The target was a transposase from Comamonas.

Target sequence: MTDESPIHTVHKRVCQSFLRHWKAHNNAYPKLIKMPPEELRQFNIVNSFGKPNELWGVPIEIDASTTGVMIAVDGTEMPLVEGY

Starting antibody Fv, with heavy (HC) and light (LC) chains each numbered sequentially: VH: QVQLVQSGAEVKKPGASVKVSCKASGYTFTDYHINWMRQAPGQGLEWMGWINPRYVYTTYADKFQGRVTFTLDTSISTAYMELSRLRSDDTAVYYCARISVDVRQDEEDDSIWGQGTLVTVSS VL: DVVMTQSPLSLPVTLGQPASISCRSSQSDEDGVGLLLTHWYLQKPGQSPQLLIYLLSNRYSGVPDRFSGSGSGTDFTLKISRVEAEDVGVYYCMQSLDVTYTFGQGTKLEIK

Modelled complex:
Amino acid sequence: MTDESPIHTVHKRVCQSFLRHWKAHNNAYPKLIKMPPEELRQFNIVNSFGKPNELWGVPIEIDASTTGVMIAVDGTEMPLVEGY
Amino acid sequence: QVQLVQSGAEVKKPGASVKVSCKASGYTFTDYHINWMRQAPGQGLEWMGWINPRYVYTTYADKFQGRVTFTLDTSISTAYMELSRLRSDDTAVYYCARISVDVRQDEEDDSIWGQGTLVTVSS
Amino acid sequence: DVVMTQSPLSLPVTLGQPASISCRSSQSDEDGVGLLLTHWYLQKPGQSPQLLIYLLSNRYSGVPDRFSGSGSGTDFTLKISRVEAEDVGVYYCMQSLDVTYTFGQGTKLEIK
């Protein structure tokens, strides 16, 4: 089993969802990421290549009612899940 | 103006330890990770690990696990790297760096490296 | 650990001619993450490294457009369309996979 730490799991989910968007949208960047506050904290702990509260220039908003979502360039929602 | 200023060169004997300091200025110290790299003479760059100053959370490269320790003094915006049980092949220039990138392209100082600290290990 | 293998290790180039540097990641195409998270640095003589290209193909602030990055699978390329005297130095690819980083061995570019 790979590392199952929540800290690394959140980061992996976000990065792999970004890659799915990249592949699906001709390398375009998504508009926005939303996640629960505890997951954003975990993401910020390990995301060393970026500023806090964003991924590679894409802002991350807190939304306590979500399980994590990426707003694609075309406005559709993509769940933040592992898998590329 | 974002800057990372490192402590001066060190000469050490095998078996000793060295502690290199990295003083940050021009930004909120706890907002960005500090990475540590080294470069042996005539060789390439090697990543040693990073520390998150806000949470005091560290990640070390496997090669250095057990010999390297990253610490902080947030009151003076300073990070430290201590390498123990030094060997002659630890002779290198050691760098601290903030390697984050702001894709919005308004931030000139996002990727900033310290000037480097030469550590020489000789008998 | 990921290994980044650069070629060539030494690259003499005539001033004004194009140059190309290759980098290969030992991280397979299994998850594709390495493609996106590949970056390029230049270390000029006597200086600390400086970022050129991040996230495969984005030029860092102030980097001339004669520099471009590309790649597919585990193979990544940095191109310089017209080499200038100020481009002399050692070029490193770096992969920021997950939470760890790995540099290639470096490519020394010289004007011949």

All structures and binding changes described here were predicted by computer rather than measured.

The first variant combined HC D31I with LC G32I and Y54N, and was predicted to diminish binding. HC I31 shifted from target P52 to K51, and LC I32 settled against target Y84. The short LC N54 could not keep the tyrosine's contact with target F49, which HC I99 also lost, so uncovering that ring may have been the cost.

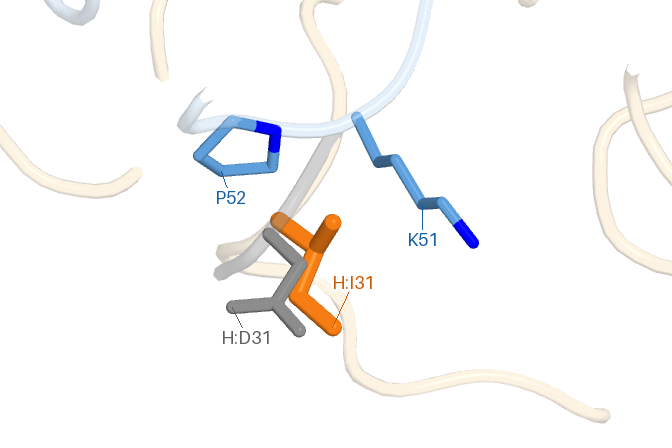
HC D31I beside target K51 and P52, with the old side chain gray, the new one orange and target residues blue. Only one of the repeated predictions is pictured each time, with dashes for its possible hydrogen bonds; the description keeps to bonds found in a majority of the models.

Pairing LC G32F with LC D98Q was expected to reduce affinity sharply. LC D98 had hydrogen-bonded to target H11, while LC G32 had only grazed target L19 and Y84. The variant could not be placed reliably on the target, leaving the cause unclear.

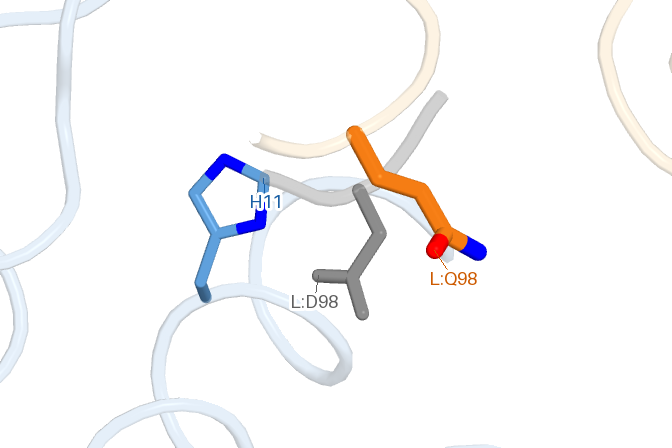
LC D98Q with target H11.

HC Y55I with LC L37K and Y54R was also predicted to weaken binding greatly. The original residues had rested on target R41 and I45, W56, and F49, respectively. No trustworthy complex emerged, though positive charges were plausibly poor substitutes for nonpolar packing on the two aromatic side chains.

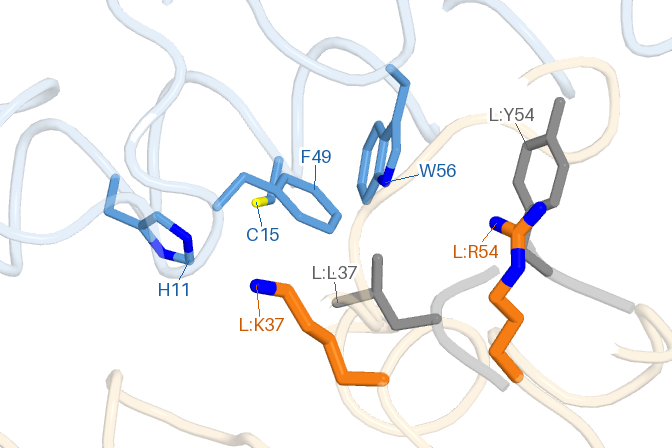
LC L37K and Y54R with target H11, C15, F49 and W56.

HC Y55E and V103Y, together with LC Y60D, were expected to enhance affinity, and this variant replaced the starting design as the baseline. HC Y103 kept the valine's contacts with target Y29 and G57, reached V58, and formed a main-chain hydrogen bond with W56. HC E55 held target I45 but left R41, and LC 60 made no stable contact before or after. The broader ring at HC 103 may have fitted this target loop better, but it was not tested alone.

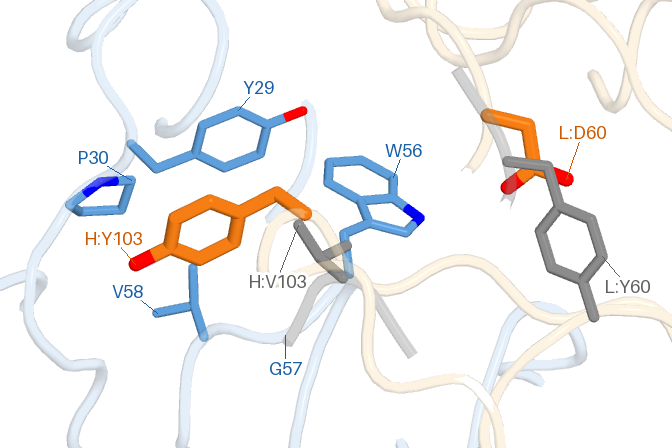
HC V103Y and LC Y60D with target Y29, W56, G57 and V58.

The next variant added HC Y32W and D102S plus LC G32E and Y101I. It was predicted to boost binding, and all four were carried forward. Where glycine had offered almost nothing, LC E32 formed a salt bridge with target K23, lay against L19 and Y84, and made a backbone hydrogen bond to Y84. HC S102 removed a negative charge near target E54, presumably easing repulsion. HC W32 still covered target G50 and K51, while LC I101 kept target F49 but gave up the hydrogen bond to S48.

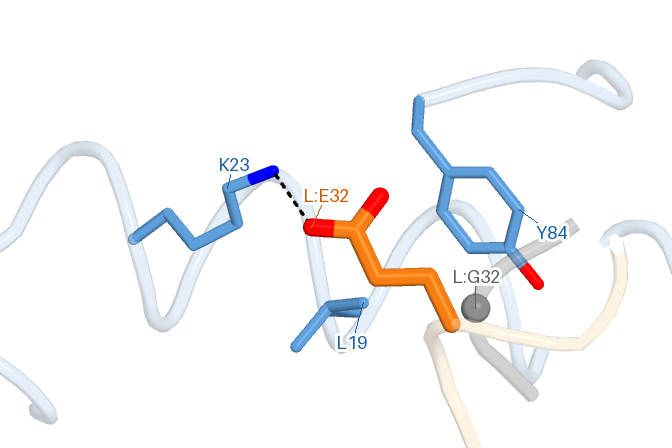
LC G32E with target L19, K23 and Y84.

Against this baseline, HC I99D with V101I was expected to reduce affinity. HC I101 preserved the valine's contacts. HC D99 lost a main-chain hydrogen bond with target G50 and put a carboxylate against F49. Shielding that charge from water probably cost more than a new salt bridge between HC E108 and target K51 returned.

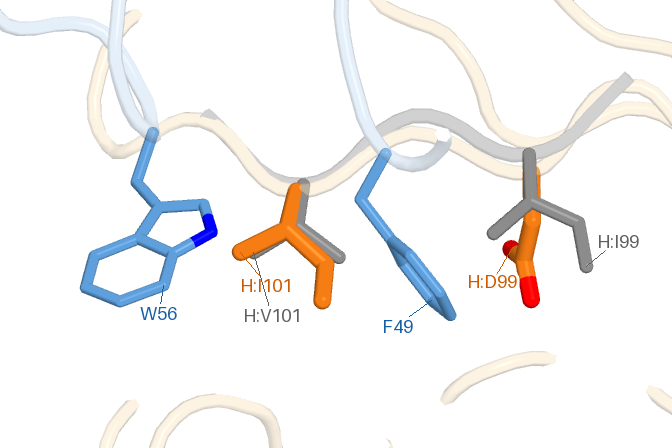
HC V101I and I99D with target F49 and W56.

Combining HC E55Y, I99D and V101G with LC E32G brought a large predicted loss of binding. HC D99 and G101 now only brushed target F49, and LC G32 lost the salt bridge to target K23 along with its packing. HC Y55 added target N44, apparently little compensation for stripping two separate patches.

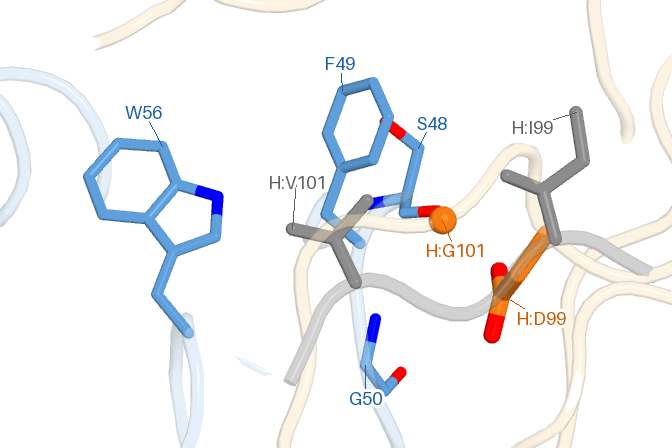
HC V101G and I99D with target S48, F49, G50 and W56.

HC Y103V and D106S with LC L35I were predicted to diminish binding. HC V103 no longer reached target V58, and HC 106 lost only a marginal contact with target K51. LC I35 moved from target W22 to Q16, L19 and Y84, while LC E32 lost target L19 and the K23 salt bridge, suggesting that the two loop residues competed for space.

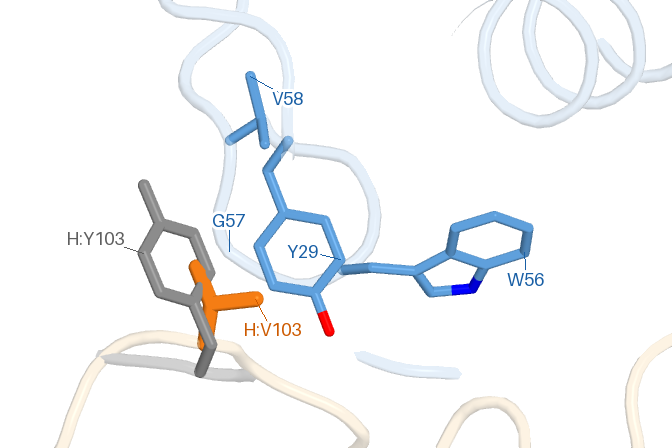
HC Y103V with target Y29, W56, G57 and V58.

With HC H33W and I99L, affinity was expected to fall steeply. Tryptophan touched more of the target but lacked the histidine's hydrogen bond to the backbone of target I45, and HC N52 lost its bond to target N44. HC L99 stayed on target F49 without the main-chain bond to G50. Added bulk seemed a poor trade for well-placed polar contacts.

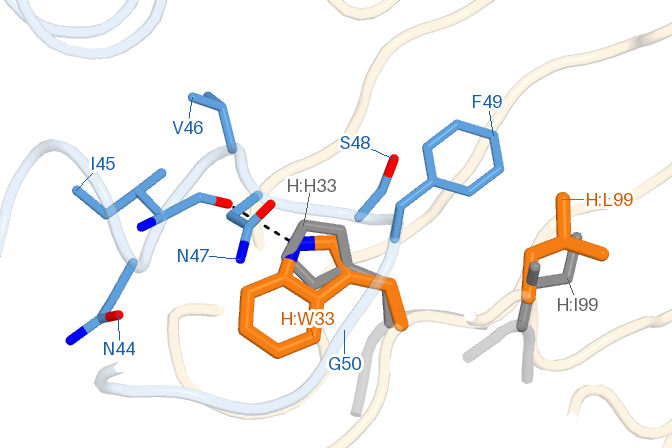
HC H33W and I99L with the target stretch from N44 to G50.

HC V101M with LC V33L was predicted to boost binding and became the baseline. HC M101 retained packing and a main-chain hydrogen bond with target F49 but left W56. LC L33 kept target C15, L19 and Y84, although both it and LC E32 lost their backbone bonds to target Y84. The contacts did not explain the gain; the longer nonpolar side chains may simply have filled the space better.

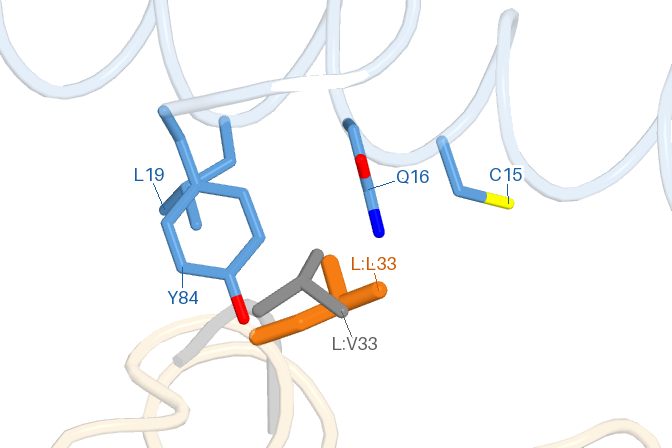
LC V33L with target C15, Q16, L19 and Y84.

The replacements HC D31E and LC L33I were expected to leave affinity essentially unchanged, so the baseline stood. HC E31 still lay on target P52, and LC I33 kept the leucine's partners while recovering the backbone bond to target Y84. Both sites appeared to tolerate similar chemistry.

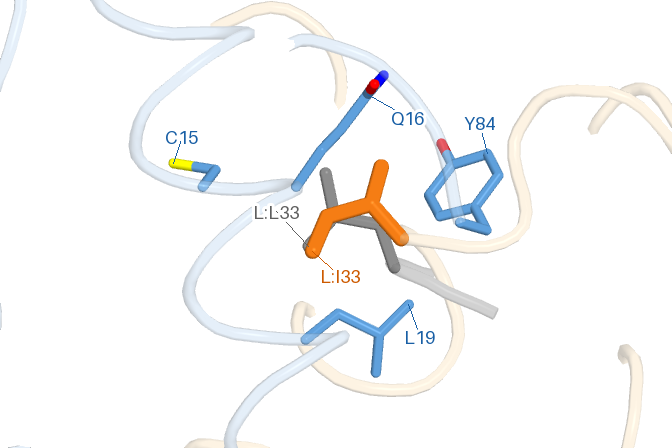
LC L33I with target C15, Q16, L19 and Y84.

Restoring starting residues through HC W32Y and Y103V and LC E32G and L33V was predicted to diminish binding substantially. Both HC positions kept their partners. LC G32, however, lost target K23 and Y84, and LC V33 slipped from target C15, L19 and Y84 to Q16. That pointed toward the LC loop without isolating it.

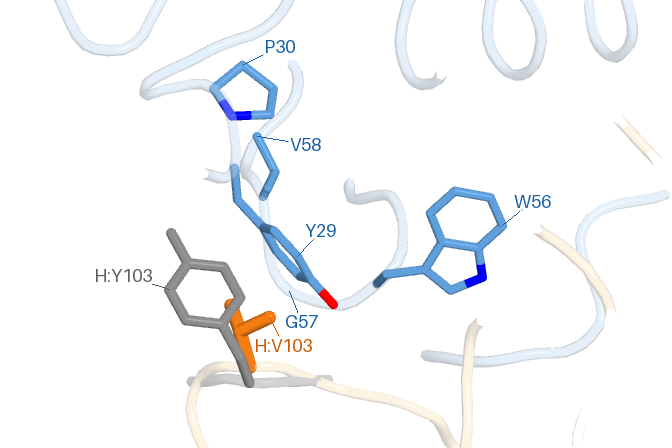
HC Y103V with target Y29, P30, W56, G57 and V58.

A variant carrying HC H33F, N52I and Y103I with LC N58M was expected to reduce affinity greatly. The nonpolar side chains of HC F33 and I52 could not reproduce the hydrogen bonds to the target backbone at N44 and I45, which may have loosened the surrounding fit. HC I103 also lost target G57, and HC M101 its main-chain bond with target F49. LC 58 remained peripheral.

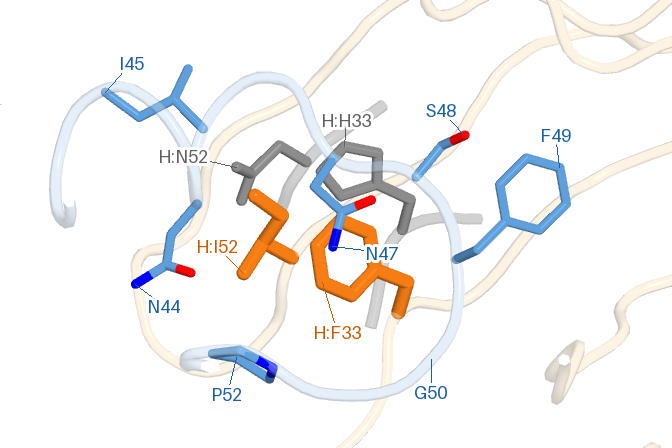
HC H33F and N52I with target N44, I45, N47 and S48.

For HC W32Y with LC V99G, the prediction was again much weaker binding. No dependable structure was obtained. LC V99 had nestled against target H8, H11 and V46, packing that glycine was unlikely to supply, but the smaller ring at HC 32 could also have contributed.

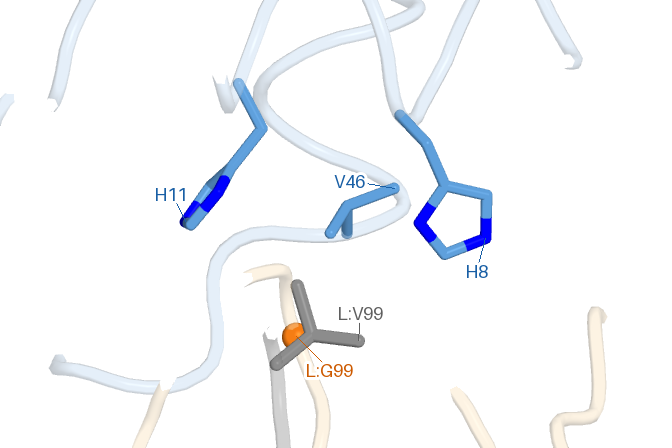
LC V99G with target H8, H11 and V46.

HC H33L with LC L33I was predicted to diminish binding. HC L33 kept target V46, N47 and S48 but lost the hydrogen bond to the I45 backbone. LC I33 left target C15 and gained a backbone bond to Y84. Because LC L33I had appeared in a neutral variant, the missing histidine was the likelier cause.

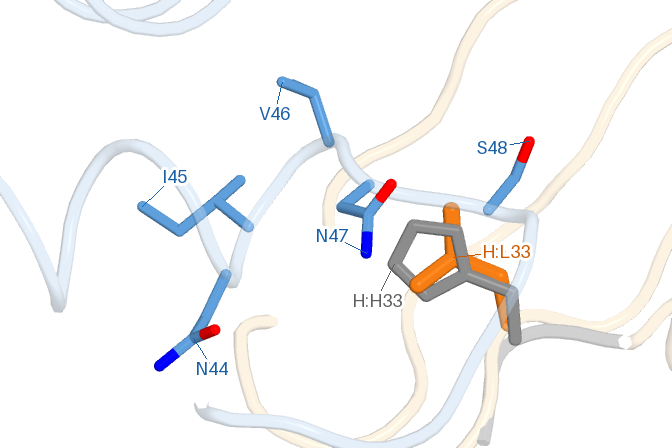
HC H33L with the target stretch from N44 to S48.

HC I99D with M101V was expected to reduce affinity. Both still touched target F49, and HC V101 regained target W56 but lacked the main-chain bond to F49. HC D109 also stopped packing against target K51. As before, a carboxylate beside the phenyl ring was a plausible liability.

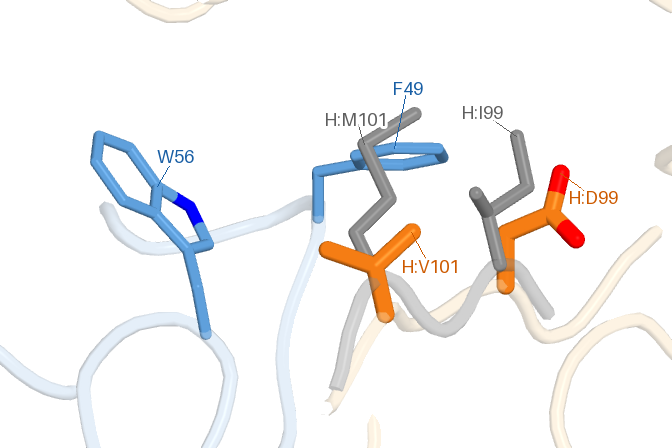
HC M101V and I99D with target F49 and W56.

The best design was therefore the baseline established by HC V101M and LC V33L, which was predicted to bind far better than the start, with a confidently modelled interface. It carried HC Y32W, Y55E, V101M, D102S and V103Y, and LC G32E, V33L, Y60D and Y101I.

Final sequence: VH: QVQLVQSGAEVKKPGASVKVSCKASGYTFTDWHINWMRQAPGQGLEWMGWINPREVYTTYADKFQGRVTFTLDTSISTAYMELSRLRSDDTAVYYCARISMSYRQDEEDDSIWGQGTLVTVSS VL: DVVMTQSPLSLPVTLGQPASISCRSSQSDEDELGLLLTHWYLQKPGQSPQLLIYLLSNRDSGVPDRFSGSGSGTDFTLKISRVEAEDVGVYYCMQSLDVTITFGQGTKLEIK

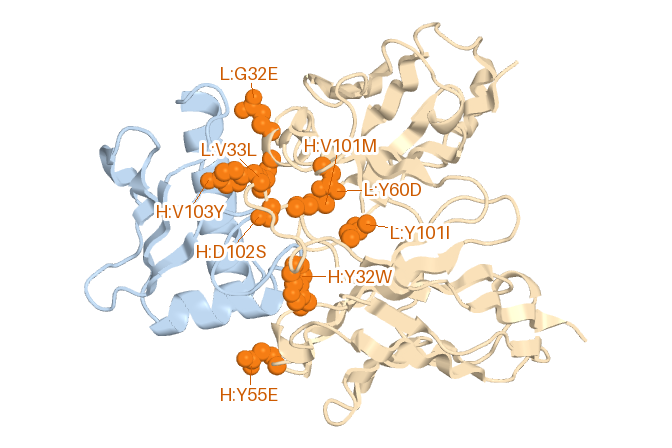
The final complex, with the target pale blue, the binder pale orange and side chains that differ from the start as orange spheres.

Replacements always came in groups, so preferences at single positions remained inferences. The predictions favored a nonpolar surround for target F49, supplied by HC I99, HC M101 and LC I101. Beside it, they favored hydrogen-bonding side chains, HC H33 and N52, on the target backbone at N44 and I45. Aromatic residues suited HC 103, against target Y29 and G57, and HC 32, over target G50 and K51. Along the target's helices, the preference was for glutamate at LC 32 to pair with target K23, leucine or isoleucine at LC 33 against target L19 and Y84, and a retained valine at LC 99. The predictions argued against aspartate at HC 99, hydrophobic replacements at HC 33 and 52, positive charges at LC 37 and 54, and glycine where HC 101, LC 32 or LC 99 could offer a side chain.